# Reading a Nanobody Interface on an HTH Domain, Swap by Swap

## The chemical problem

The target is an RNA polymerase sigma-70 ECF-like HTH domain-containing protein from Acidobacteriota. The binder is a nanobody, a single antibody domain that makes contact mainly through three loops, CDR1 to CDR3. Every structure and outcome below is computed, not measured, so experiments could tell a different story.

Target sequence: MRRKSAGASLDRMSAAIQHLFERLKAGDGAALGELTPTLYRELHRIASRHLRGERPNHTLQPTALVNEAYLKLLEGESREFTDRVHFLAVASRVIRQVLVDYGRARAARKRSPGVGGPAPLEASLEVKTGKGMEPLELIELDAAMQALAAENETMARLIEMRYFGGMTAEESAEALGMSVHVARHDIRFAQAWLRRRLSR

Starting nanobody: QVQLQESGGGLVQAGGSLRLSCAASGRTSGLARMAWFRQTPGKEREFVAAIRWSNGNTLYADSVKGRLTISRGNAKNTVSLQMNVLKPDDTAVYYCAALVKEDKGPRVYWGQGTQVTVSS

In silico complex, binder last:
């Protein structure tokens, strides 16, 4: 028996969700609407990892990140994701875009104090990536990742999935069709490369 | 830059109806989608409905399917939300959102929100 010993109803839900991803892969755009609750759940899971809950009852809410990410996902062609892991890979890229845009908006306000700021939603968006997050740190990380992509796209994708998407090394390897051992090696190399570039 | 203005909120009895409207102005040439979200105090802002501007295709949250209808309004760059058979649980601030394709990529703009209160 190849079933997991986890809760019995998970097999039925997984099969239904897989069917929706198969319809989406085949070009059935209506499947995207039916996937919405699942996509929101996954985006919320990712956003919660970034927010760490230091201020769980304040303006820091995962839904601000999730709602903007969801609208951006709807804009793109949904052919890029055919299962949960590939969806997470696309979501990682979108989450990075939202965080970088937030950092840029905050940096602009610091340079022009007294100018009317963005809507409260943007002001409430505060995300942590394992350290305290500053707008300039996000912008510099994004620039360093673009430089890494110019030298090795796969390594840049692994870092994006790992840090912005909250994906495990196993999930990242599956998304890129590579061995987990190679993915772990490349992540370590990319982290060292980025650390060296950001300390300059 | 794009500005969004919601209207049509108010107080209504359970089982009643309201029609919300949202007009987009400013640099709207890249308008790709408009959407409605809602938020109750102490809860997360949640997706309600979206419409793709190019072809009118709609998308609804399961909780509102069959009761709420998003459509393009009669005025330029306007979206409506027809709300029927309202329940106290529909009480929230309703926010309009627009996704606009710009030179540096898609950007999301938000309205200030309009209050809908459904009394039992």
């Amino acid at each position: 028996m190849r079933r997991k010993s986890a809760g019995a109803s998970l097999d039925r839900m997984s099969a239904a969700i897989q069917h929706l991803f198969e319809r989406l892969k085949a070009g059935d755009g209506a499947a995207l609407g039916e996937l919405t609750p699942t996509l929101y759940r996954e985006l919320h899971r990712i956003a919660s990892r970034h927010l760490r809950g230091e201020r769980p009852n304040h303006t820091l809410q995962p839904t601000a990140l999730v709602n903007e990410a969801y609208l951006k996902l709807l804009e793109g062609e949904s052919r890029e994701f055919t299962d949960r892991v590939h969806f997470l890979a696309v979501a990682s890229r979108v989450i990075r875009q939202v965080l970088v845009d937030y950092g840029r908006a905050r940096a602009a306000r610091k340079r022009s104090p007294g100018v009317g700021g963005p809507a409260p939603l943007e002001a409430s968006l505060e995300v942590k990536t394992g350290k305290g997050m500053e707008p300039l740190e996000l912008i510099e990380l994004d620039a360093a990742m673009q430089a890494l992509a110019a030298e090795n796209e796969t390594m840049a994708r692994l870092i994006e999935m790992r840090y912005f998407g909250g994906m495990t090394a196993e999930e990242s390897a599956e998304a890129l069709g590579m061995s987990v051992h190679v993915a772990r090696h490349d992540i370590r190399f990319a982290q060292a490369w980025l650390r060296r570039r950001l300390s300059r | 830059q794009v500005q969004l203005q919601e209207s049509g909120g108010g107080l209504v009895q359970a089982g009643g109806s309201l029609r919300l409207s949202c007009a987009a102005s400013g640099r709207t040439s890249g308008l790709a989608r408009m959407a409605w979200f809602r938020q109750t105090p102490g809860k997360e802002r949640e997706f309600v409905a979206a419409i793709r501007w190019s072809n009118g295709n709609t998308l609804y949250a399961d909780s509102v399917k069959g009761r709420l209808t998003i459509s393009r309004g009669n005025a330029k760059n306007t979206v409506s939300l027809q709300m029927n058979v309202l329940k106290p649980d529909d009480t929230a601030v309703y926010y309009c959102a627009a996704l606009v394709k710009e030179d540096k990529g898609p950007r999301v703009y938000w309205g200030q929100g309009t209050q809908v209160t459904v009394s039992s």

Numbering is sequential along each chain.

The site is mostly helical and chemically mixed. The target's Leu32, Leu71 and Leu74 offer greasy surface, with Tyr40 and Tyr70 nearby. Charges interrupt it: acidic Glu68 and Glu75, basic Lys72 and Arg104. A binder must cover the grease and still answer the charges.

The starting nanobody uses Leu59 (CDR2), Leu99 and Val108 (CDR3) for greasy contact, while its Lys101 (CDR3) pairs with the target's Glu75. Its framework also takes part: Phe37, Phe47 and Trp110 pack on the target, and the backbone of Arg45 hydrogen-bonds to Asn67. Each variant below is built on the best design so far, called the parent.

## Arg52Leu and Leu99Val

Q: In CDR2, Arg52 only grazes the target's Glu77. In CDR3, Leu99 packs on Lys72 and Glu75. What happens when both become smaller or greasier?

A: The predicted effect is negligible, and the parent stays. Leu52 now grazes Glu75, while Val99 packs on Leu71 and Glu75. Val99 probably keeps enough greasy contact to stand in for leucine.

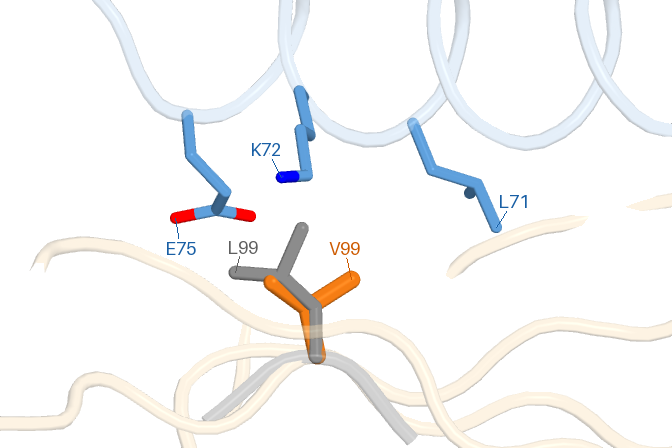
Leu99Val in close-up, with the old side chain gray, the new one orange and the target's Leu71, Lys72 and Glu75 blue. Only one of the repeated predictions is pictured each time, with dashes for its possible hydrogen bonds; the discussion ignores those that don't recur across predictions.

## Pro106His and Val108Thr

Q: Both positions are in CDR3. Pro106 lightly touches the target's Lys72, and Val108 packs on Glu68 and Leu71. Can this stretch take more polar side chains?

A: The swaps are expected to hurt badly, and the parent stays. The model no longer places the nanobody with confidence, so there are no new contacts to read. Thr108 may suit greasy Leu71 less well than valine, but the two swaps cannot be separated.

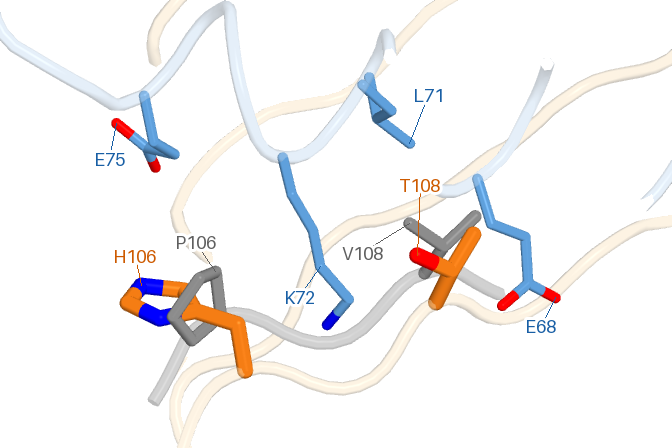
Val108Thr and Pro106His beside the target's Glu68, Leu71, Lys72 and Glu75.

## Ala35Gly, Arg52Asn and Leu59Met

Q: Ala35 (CDR1) brushes the target's Leu71, Arg52 (CDR2) brushes Glu77, and Leu59 (CDR2) packs on Tyr70 and Leu74. What if all three change?

A: The modelled interface deteriorates sharply, so the parent is kept. No trustworthy placement emerges. Methionine is greasy but more flexible than leucine, which may cost some packing; the other two swaps could matter as much.

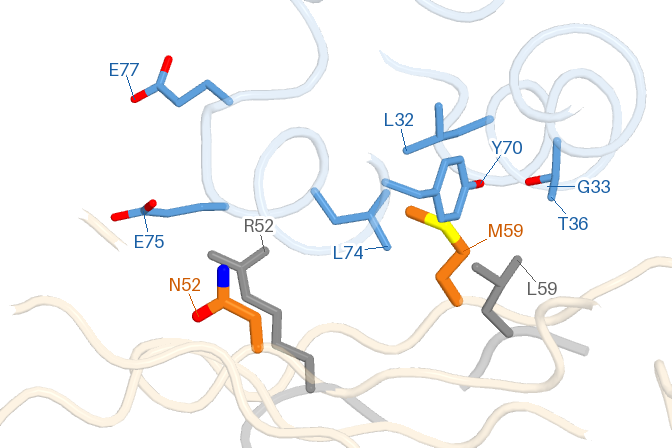
Leu59Met and Arg52Asn near the target's Leu32, Gly33, Thr36, Tyr70, Leu74, Glu75 and Glu77.

## Arg33Lys and Ala35Ser

Q: Arg33 (CDR1) packs on the target's Leu74, and its side chain hydrogen-bonds to that residue's backbone. Ala35, also in CDR1, brushes Leu71. Will a lysine and a small polar residue serve instead?

A: The predicted effect is strongly negative, and the parent stands. The variant has no dependable pose. Keeping the positive charge at 33 is not enough here, and Ser35 may be a poorer neighbor for greasy Leu71.

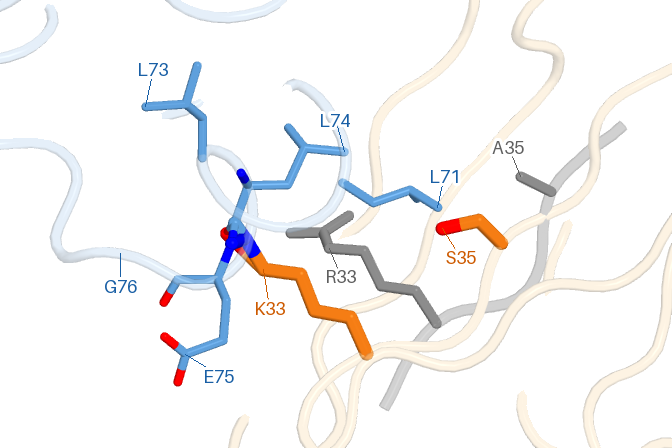
Arg33Lys and Ala35Ser with the target's Leu71, Leu73, Leu74, Glu75 and Gly76.

## Leu59Tyr and Ala97Arg

Q: Leu59 (CDR2) packs on the target's Tyr70 and Leu74, while Ala97 (CDR3) lightly touches Leu71. Is there room for two much larger side chains?

A: Apparently not: the pair is expected to hurt badly, and neither swap is carried forward. The model loses confidence in the placement. Size is a likely problem at both positions, and Arg97 would also bring charge toward a leucine.

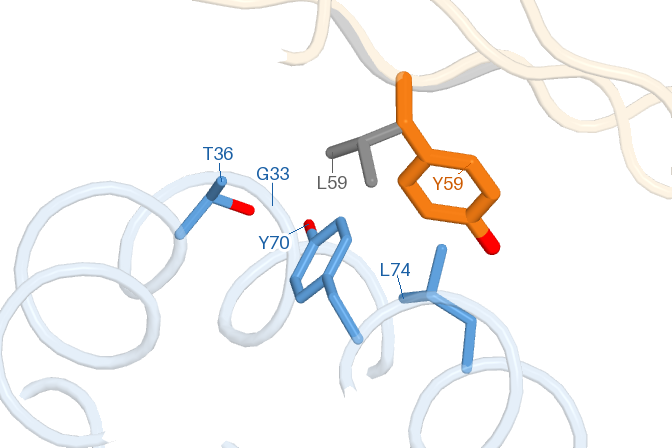
Leu59Tyr, laid onto the earlier design's pose, with the target's Gly33, Thr36, Tyr70 and Leu74.

## Arg33Ser and Val108Arg

Q: Arg33 (CDR1) both packs on the target's Leu74 and hydrogen-bonds to its backbone. Val108 (CDR3) packs on Glu68 and Leu71. Could an arginine at 108 exploit acidic Glu68?

A: The modelled interface deteriorates severely, and the parent remains. No new pairing with Glu68 can be claimed, because the pose is unreliable. A large charged side chain may fit poorly against Leu71, though the loss of Arg33 could contribute.

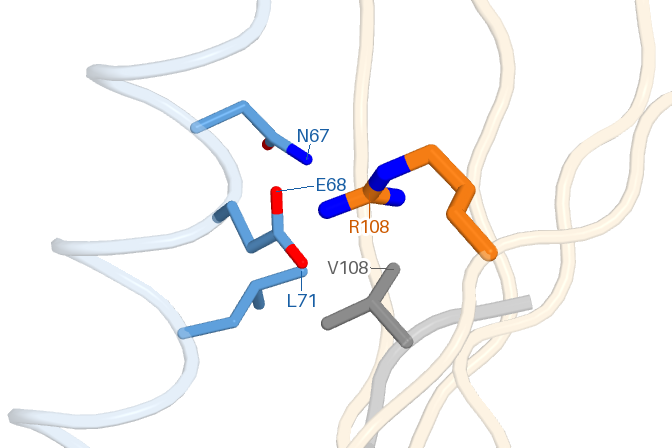
Val108Arg with the target's Asn67, Glu68 and Leu71.

## Ala35Gly and Leu99Pro

Q: Ala35 (CDR1) grazes the target's Leu71; Leu99 (CDR3) packs on Lys72 and Glu75. How does the interface respond to glycine at one and proline at the other?

A: The predicted effect is heavily negative, and the parent is unchanged. The placement is again uncertain. Proline is rigid and may alter the CDR3 loop, while glycine removes a small greasy group; either could be responsible.

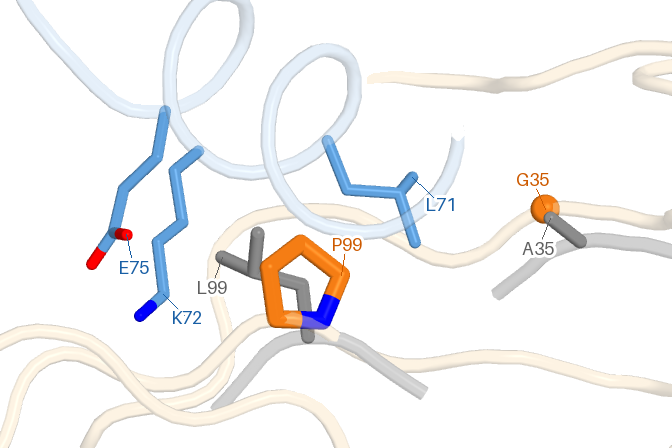
Leu99Pro and Ala35Gly beside the target's Leu71, Lys72 and Glu75.

## Trp53Phe and Leu59Ile

Q: Both residues are in CDR2. Trp53 has no steady target contact, and Leu59 packs on the target's Tyr70 and Leu74. Does reshaping the greasy side chains matter?

A: The modelled interface improves, and both swaps carry forward into a new parent. Ile59 packs on Leu32 and Leu74, Phe53 still has no steady contact, and Trp110 loses its packing on Leu121. Isoleucine's different shape may suit the leucines, but the contacts do not fully explain the gain.

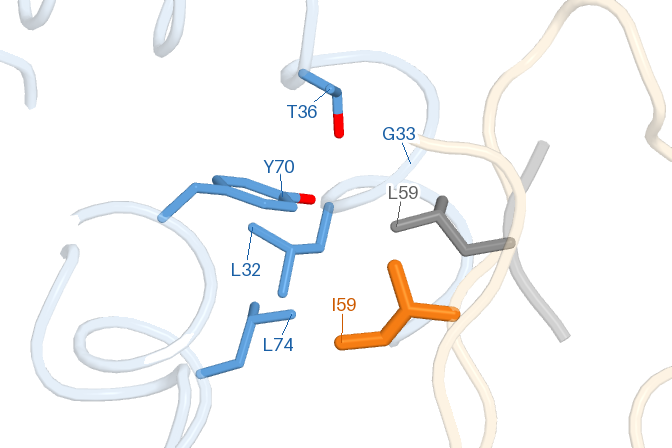
Leu59Ile with the target's Leu32, Gly33, Thr36, Tyr70 and Leu74.

## Ala50Gly and Val108Ile

Q: Ala50 (CDR2) grazes the target's Leu74. Val108 (CDR3) now packs on Glu68, Leu71 and Lys72. What does trimming one and enlarging the other do?

A: The pair is expected to hurt badly, and the parent holds. Its pose cannot be trusted. Ile108 stays greasy, so polarity is not the issue there; extra bulk may be, or the loss of Ala50's side chain.

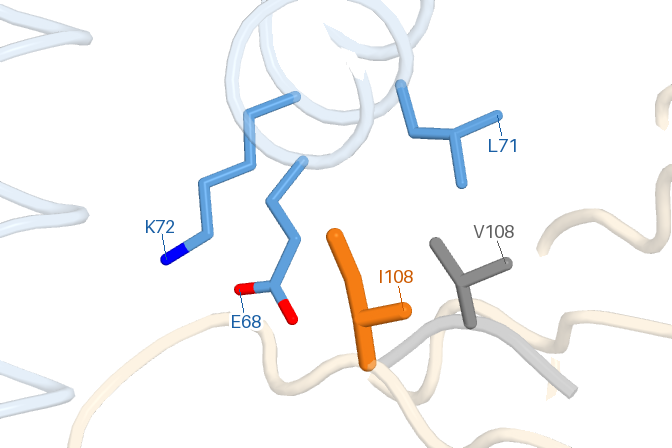
Val108Ile beside the target's Glu68, Leu71 and Lys72.

## Arg33Phe, Ala35Phe and Ile59Phe

Q: Arg33 (CDR1) packs on and hydrogen-bonds to the target's Leu74, Ala35 (CDR1) brushes Leu71, and Ile59 (CDR2) packs on Leu32 and Leu74. Would three aromatic rings grip the greasy surface better?

A: No: the predicted effect is strongly negative, and the parent stays. The model finds no reliable placement. Three bulky rings probably crowd the site, although which one does the most harm is unknown.

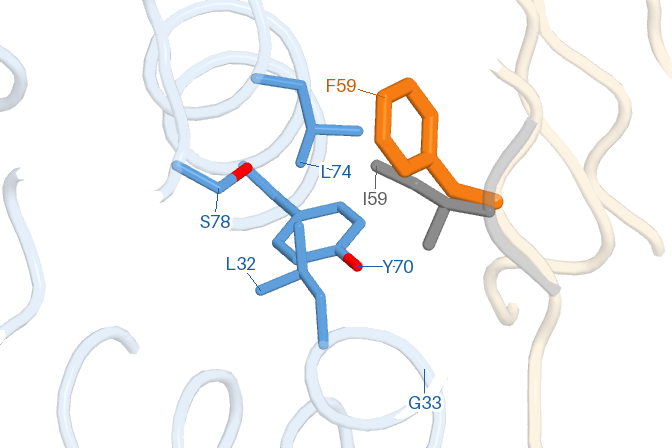
Ile59Phe, laid onto the earlier design's pose, with the target's Leu32, Gly33, Tyr70, Leu74 and Ser78.

## Arg33Ala, Arg52Lys and Lys101Arg

Q: Arg33 (CDR1) packs on the target's Leu74 and hydrogen-bonds to its backbone. Arg52 (CDR2) grazes Glu75 and Glu77, and Lys101 (CDR3) packs on Glu75. What if the positive charges are rearranged?

A: The variant is expected to help, and all three swaps enter the new parent. Ala33 has no steady contact, but the side chain of Lys52 hydrogen-bonds to the backbone of Leu74 and Gly76, and Arg101 packs on Glu75 and forms a salt bridge with it. These polar contacts plausibly outweigh what Arg33 gave up.

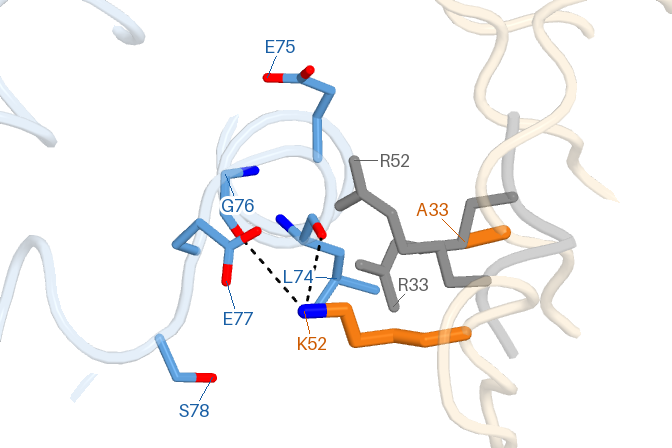
Arg52Lys and Arg33Ala near the target's Leu74, Glu75, Gly76, Glu77 and Ser78.

## Asn57Ser and Val108His

Q: Asn57 (CDR2) has no steady contact, while Val108 (CDR3) packs on the target's Glu68 and Leu71. Can histidine take valine's place?

A: The modelled interface collapses, and the parent is retained. No contacts can be read with confidence. Histidine is larger and more polar than valine, a likely mismatch with Leu71, but Asn57Ser is not ruled out.

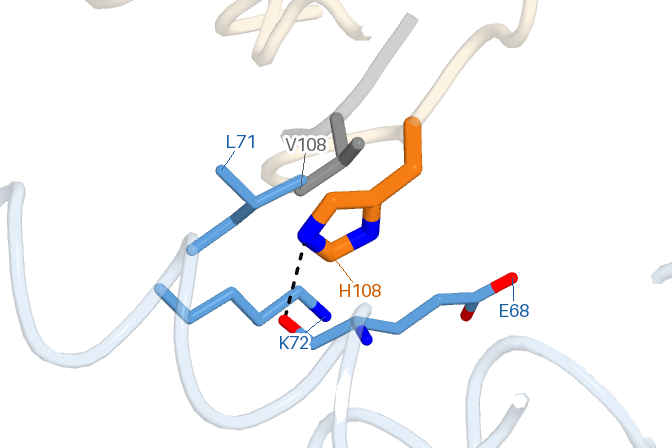
Val108His with the target's Glu68, Leu71 and Lys72.

## Ala33Tyr, Ile59Leu and Arg101Leu

Q: Ala33 (CDR1) has no steady contact, Ile59 (CDR2) packs on the target's Leu32 and Leu74, and Arg101 (CDR3) packs on and salt-bridges Glu75. What follows when all three change?

A: The combination is expected to hurt badly, so the parent stays. The pose is no longer dependable. Leu101 cannot pair with acidic Glu75, a probable part of the damage, though the other swaps may add to it.

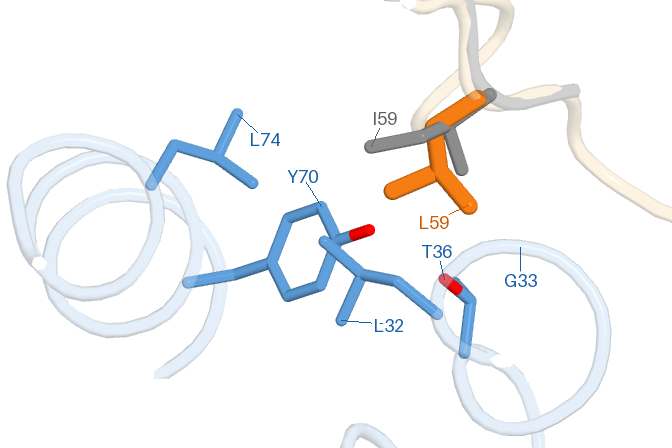
Ile59Leu, laid onto the earlier design's pose, with the target's Leu32, Gly33, Thr36, Tyr70 and Leu74.

## Leu99Ala and Arg107Lys

Q: Both are in CDR3. Leu99 packs on the target's Leu71, Lys72 and Glu75; Arg107 has no steady contact. Is trimming the leucine a loss?

A: The predicted effect is positive, and both swaps are kept in a new parent. Ala99 only grazes Leu71 and Glu75, and Lys107 grazes Lys72. Elsewhere, the binder's Ala32 packs on Glu75 and its Ala97 on Leu71, while Ile59 loses Leu74 and the binder's Lys104 sits near the like-charged Arg104 of the target. A smaller residue 99 may let its neighbors approach, but that is only an inference.

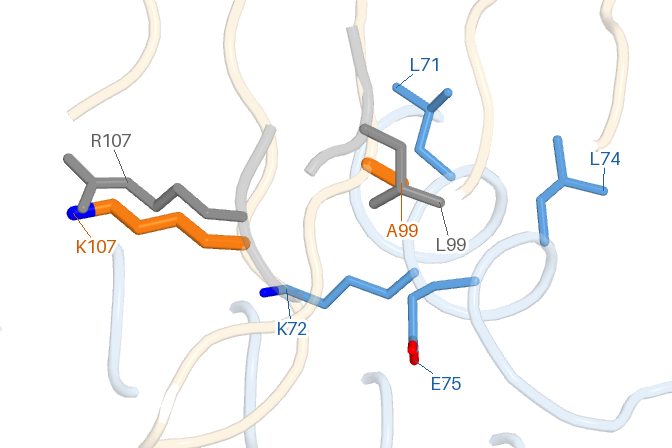
Leu99Ala and Arg107Lys beside the target's Leu71, Lys72, Leu74 and Glu75.

## Ala33Leu, Pro106Lys and Val108Ile

Q: Ala33 (CDR1) grazes the target's Leu74. In CDR3, Pro106 packs on Lys72, Glu75 and Gln97 and hydrogen-bonds to Lys72 through its backbone, while Val108 packs on Glu68 and Leu71. Do larger side chains add useful contact?

A: The modelled interface deteriorates, and the parent stays. Yet contacts are gained: Leu33 packs on Leu74, Ile108 adds Lys72, and Lys106 forms a salt bridge with Glu75. Lys106 also lies close to the like-charged Lys72, which may offset some of this; otherwise the contacts do not explain the loss.

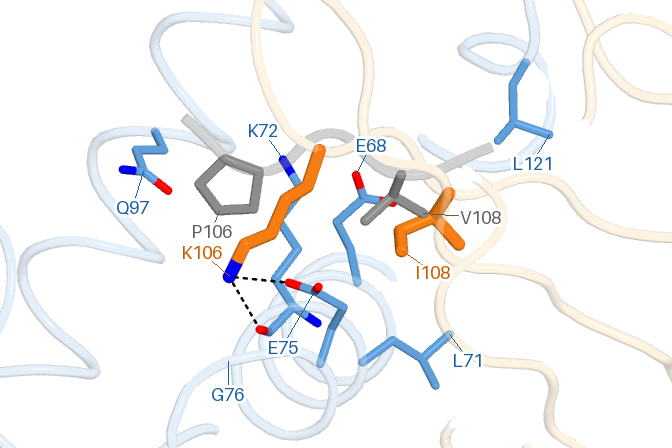
Pro106Lys and Val108Ile with the target's Glu68, Leu71, Lys72, Glu75, Gly76, Gln97 and Leu121.

## Ala99Thr, Arg101Ile and Pro106Asn

Q: All three sit in CDR3. Ala99 grazes the target's Leu71 and Glu75, Arg101 packs on and salt-bridges Glu75, and Pro106 contacts Lys72, Glu75 and Gln97. What if the loop is rewritten?

A: The swaps are expected to hurt badly, and none is carried forward. Thr99 packs on Glu75, but Ile101 has no steady contact and Asn106 keeps only the backbone hydrogen bond to Lys72. Losing the charge pairing with Glu75 is a likely contributor.

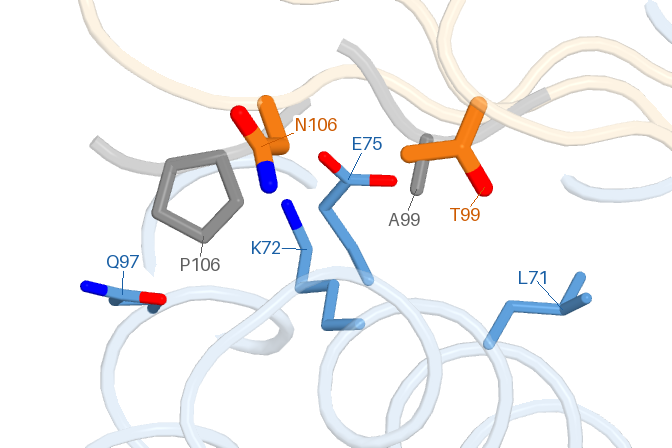
Pro106Asn and Ala99Thr near the target's Leu71, Lys72, Glu75 and Gln97.

## Asn57Leu, Pro106Ile and Val108Ile

Q: Asn57 (CDR2) grazes the target's Gly29. In CDR3, Pro106 packs on Lys72, Glu75 and Gln97, and Val108 on Glu68 and Leu71. Does more greasy bulk help?

A: The predicted effect is negative, and the parent remains. Leu57 packs on Gly29 and Ile108 adds Lys72, but Ile106 loses Gln97, Lys52 loses its hydrogen bond to Gly76, and Arg101 no longer packs on Glu75, though its side chain hydrogen-bonds to that residue's backbone. The added bulk may disturb these polar contacts.

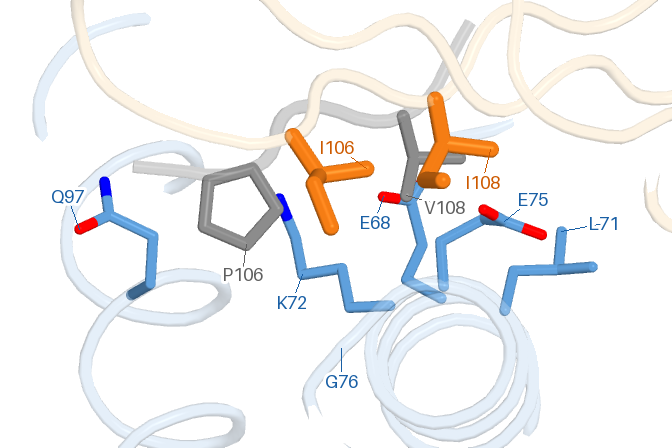
Pro106Ile and Val108Ile with the target's Glu68, Leu71, Lys72, Glu75, Gly76 and Gln97.

## The final design

The best design is the parent left standing: the start plus Arg33Ala, Arg52Lys, Trp53Phe, Leu59Ile, Leu99Ala, Lys101Arg and Arg107Lys. Its modelled interface is a large improvement over the start.

Final nanobody: QVQLQESGGGLVQAGGSLRLSCAASGRTSGLAAMAWFRQTPGKEREFVAAIKFSNGNTIYADSVKGRLTISRGNAKNTVSLQMNVLKPDDTAVYYCAAAVREDKGPKVYWGQGTQVTVSS

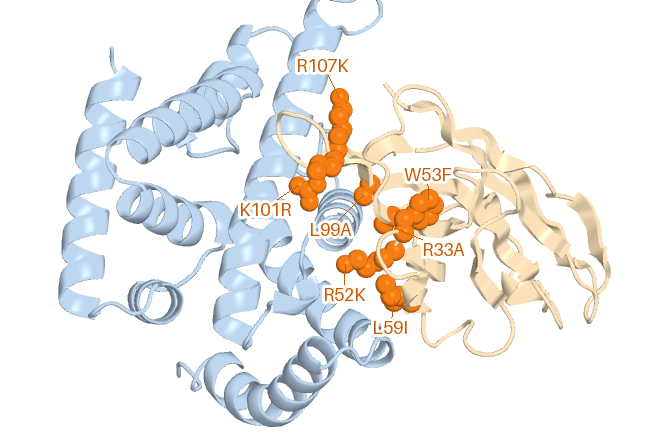
The whole final complex, with the target pale blue, the binder pale orange and the side chains that differ from the start shown as orange spheres.

## What this target wants from a binder

The predictions favor a compact greasy core edged by well-placed positive charge. Because swaps always came in groups, each lesson about a single position is tentative.

At 101, they favor a positive side chain facing the target's Glu75: arginine is in the final design, and both variants with a greasy residue there fare far worse. At 52, lysine looks useful for reaching the backbone of Leu74 and Gly76.

At 59, isoleucine is the favored greasy residue; variants with methionine, tyrosine or phenylalanine do badly, as does the one returning to leucine. At 108, valine against Glu68 and Leu71 is best left alone, since polar, charged and larger greasy replacements all appear in losing variants. Pro106 also looks worth keeping.

Small residues suit 33 and 99 in the final design, and every variant that changes Ala35 fares far worse. The framework matters too: Phe37, Phe47 and Trp110 supply aromatic packing, and Arg45 holds Asn67 through its backbone.

What to avoid is bulk added for its own sake. Some losing variants gain contacts, so a longer contact list does not guarantee a better predicted interface.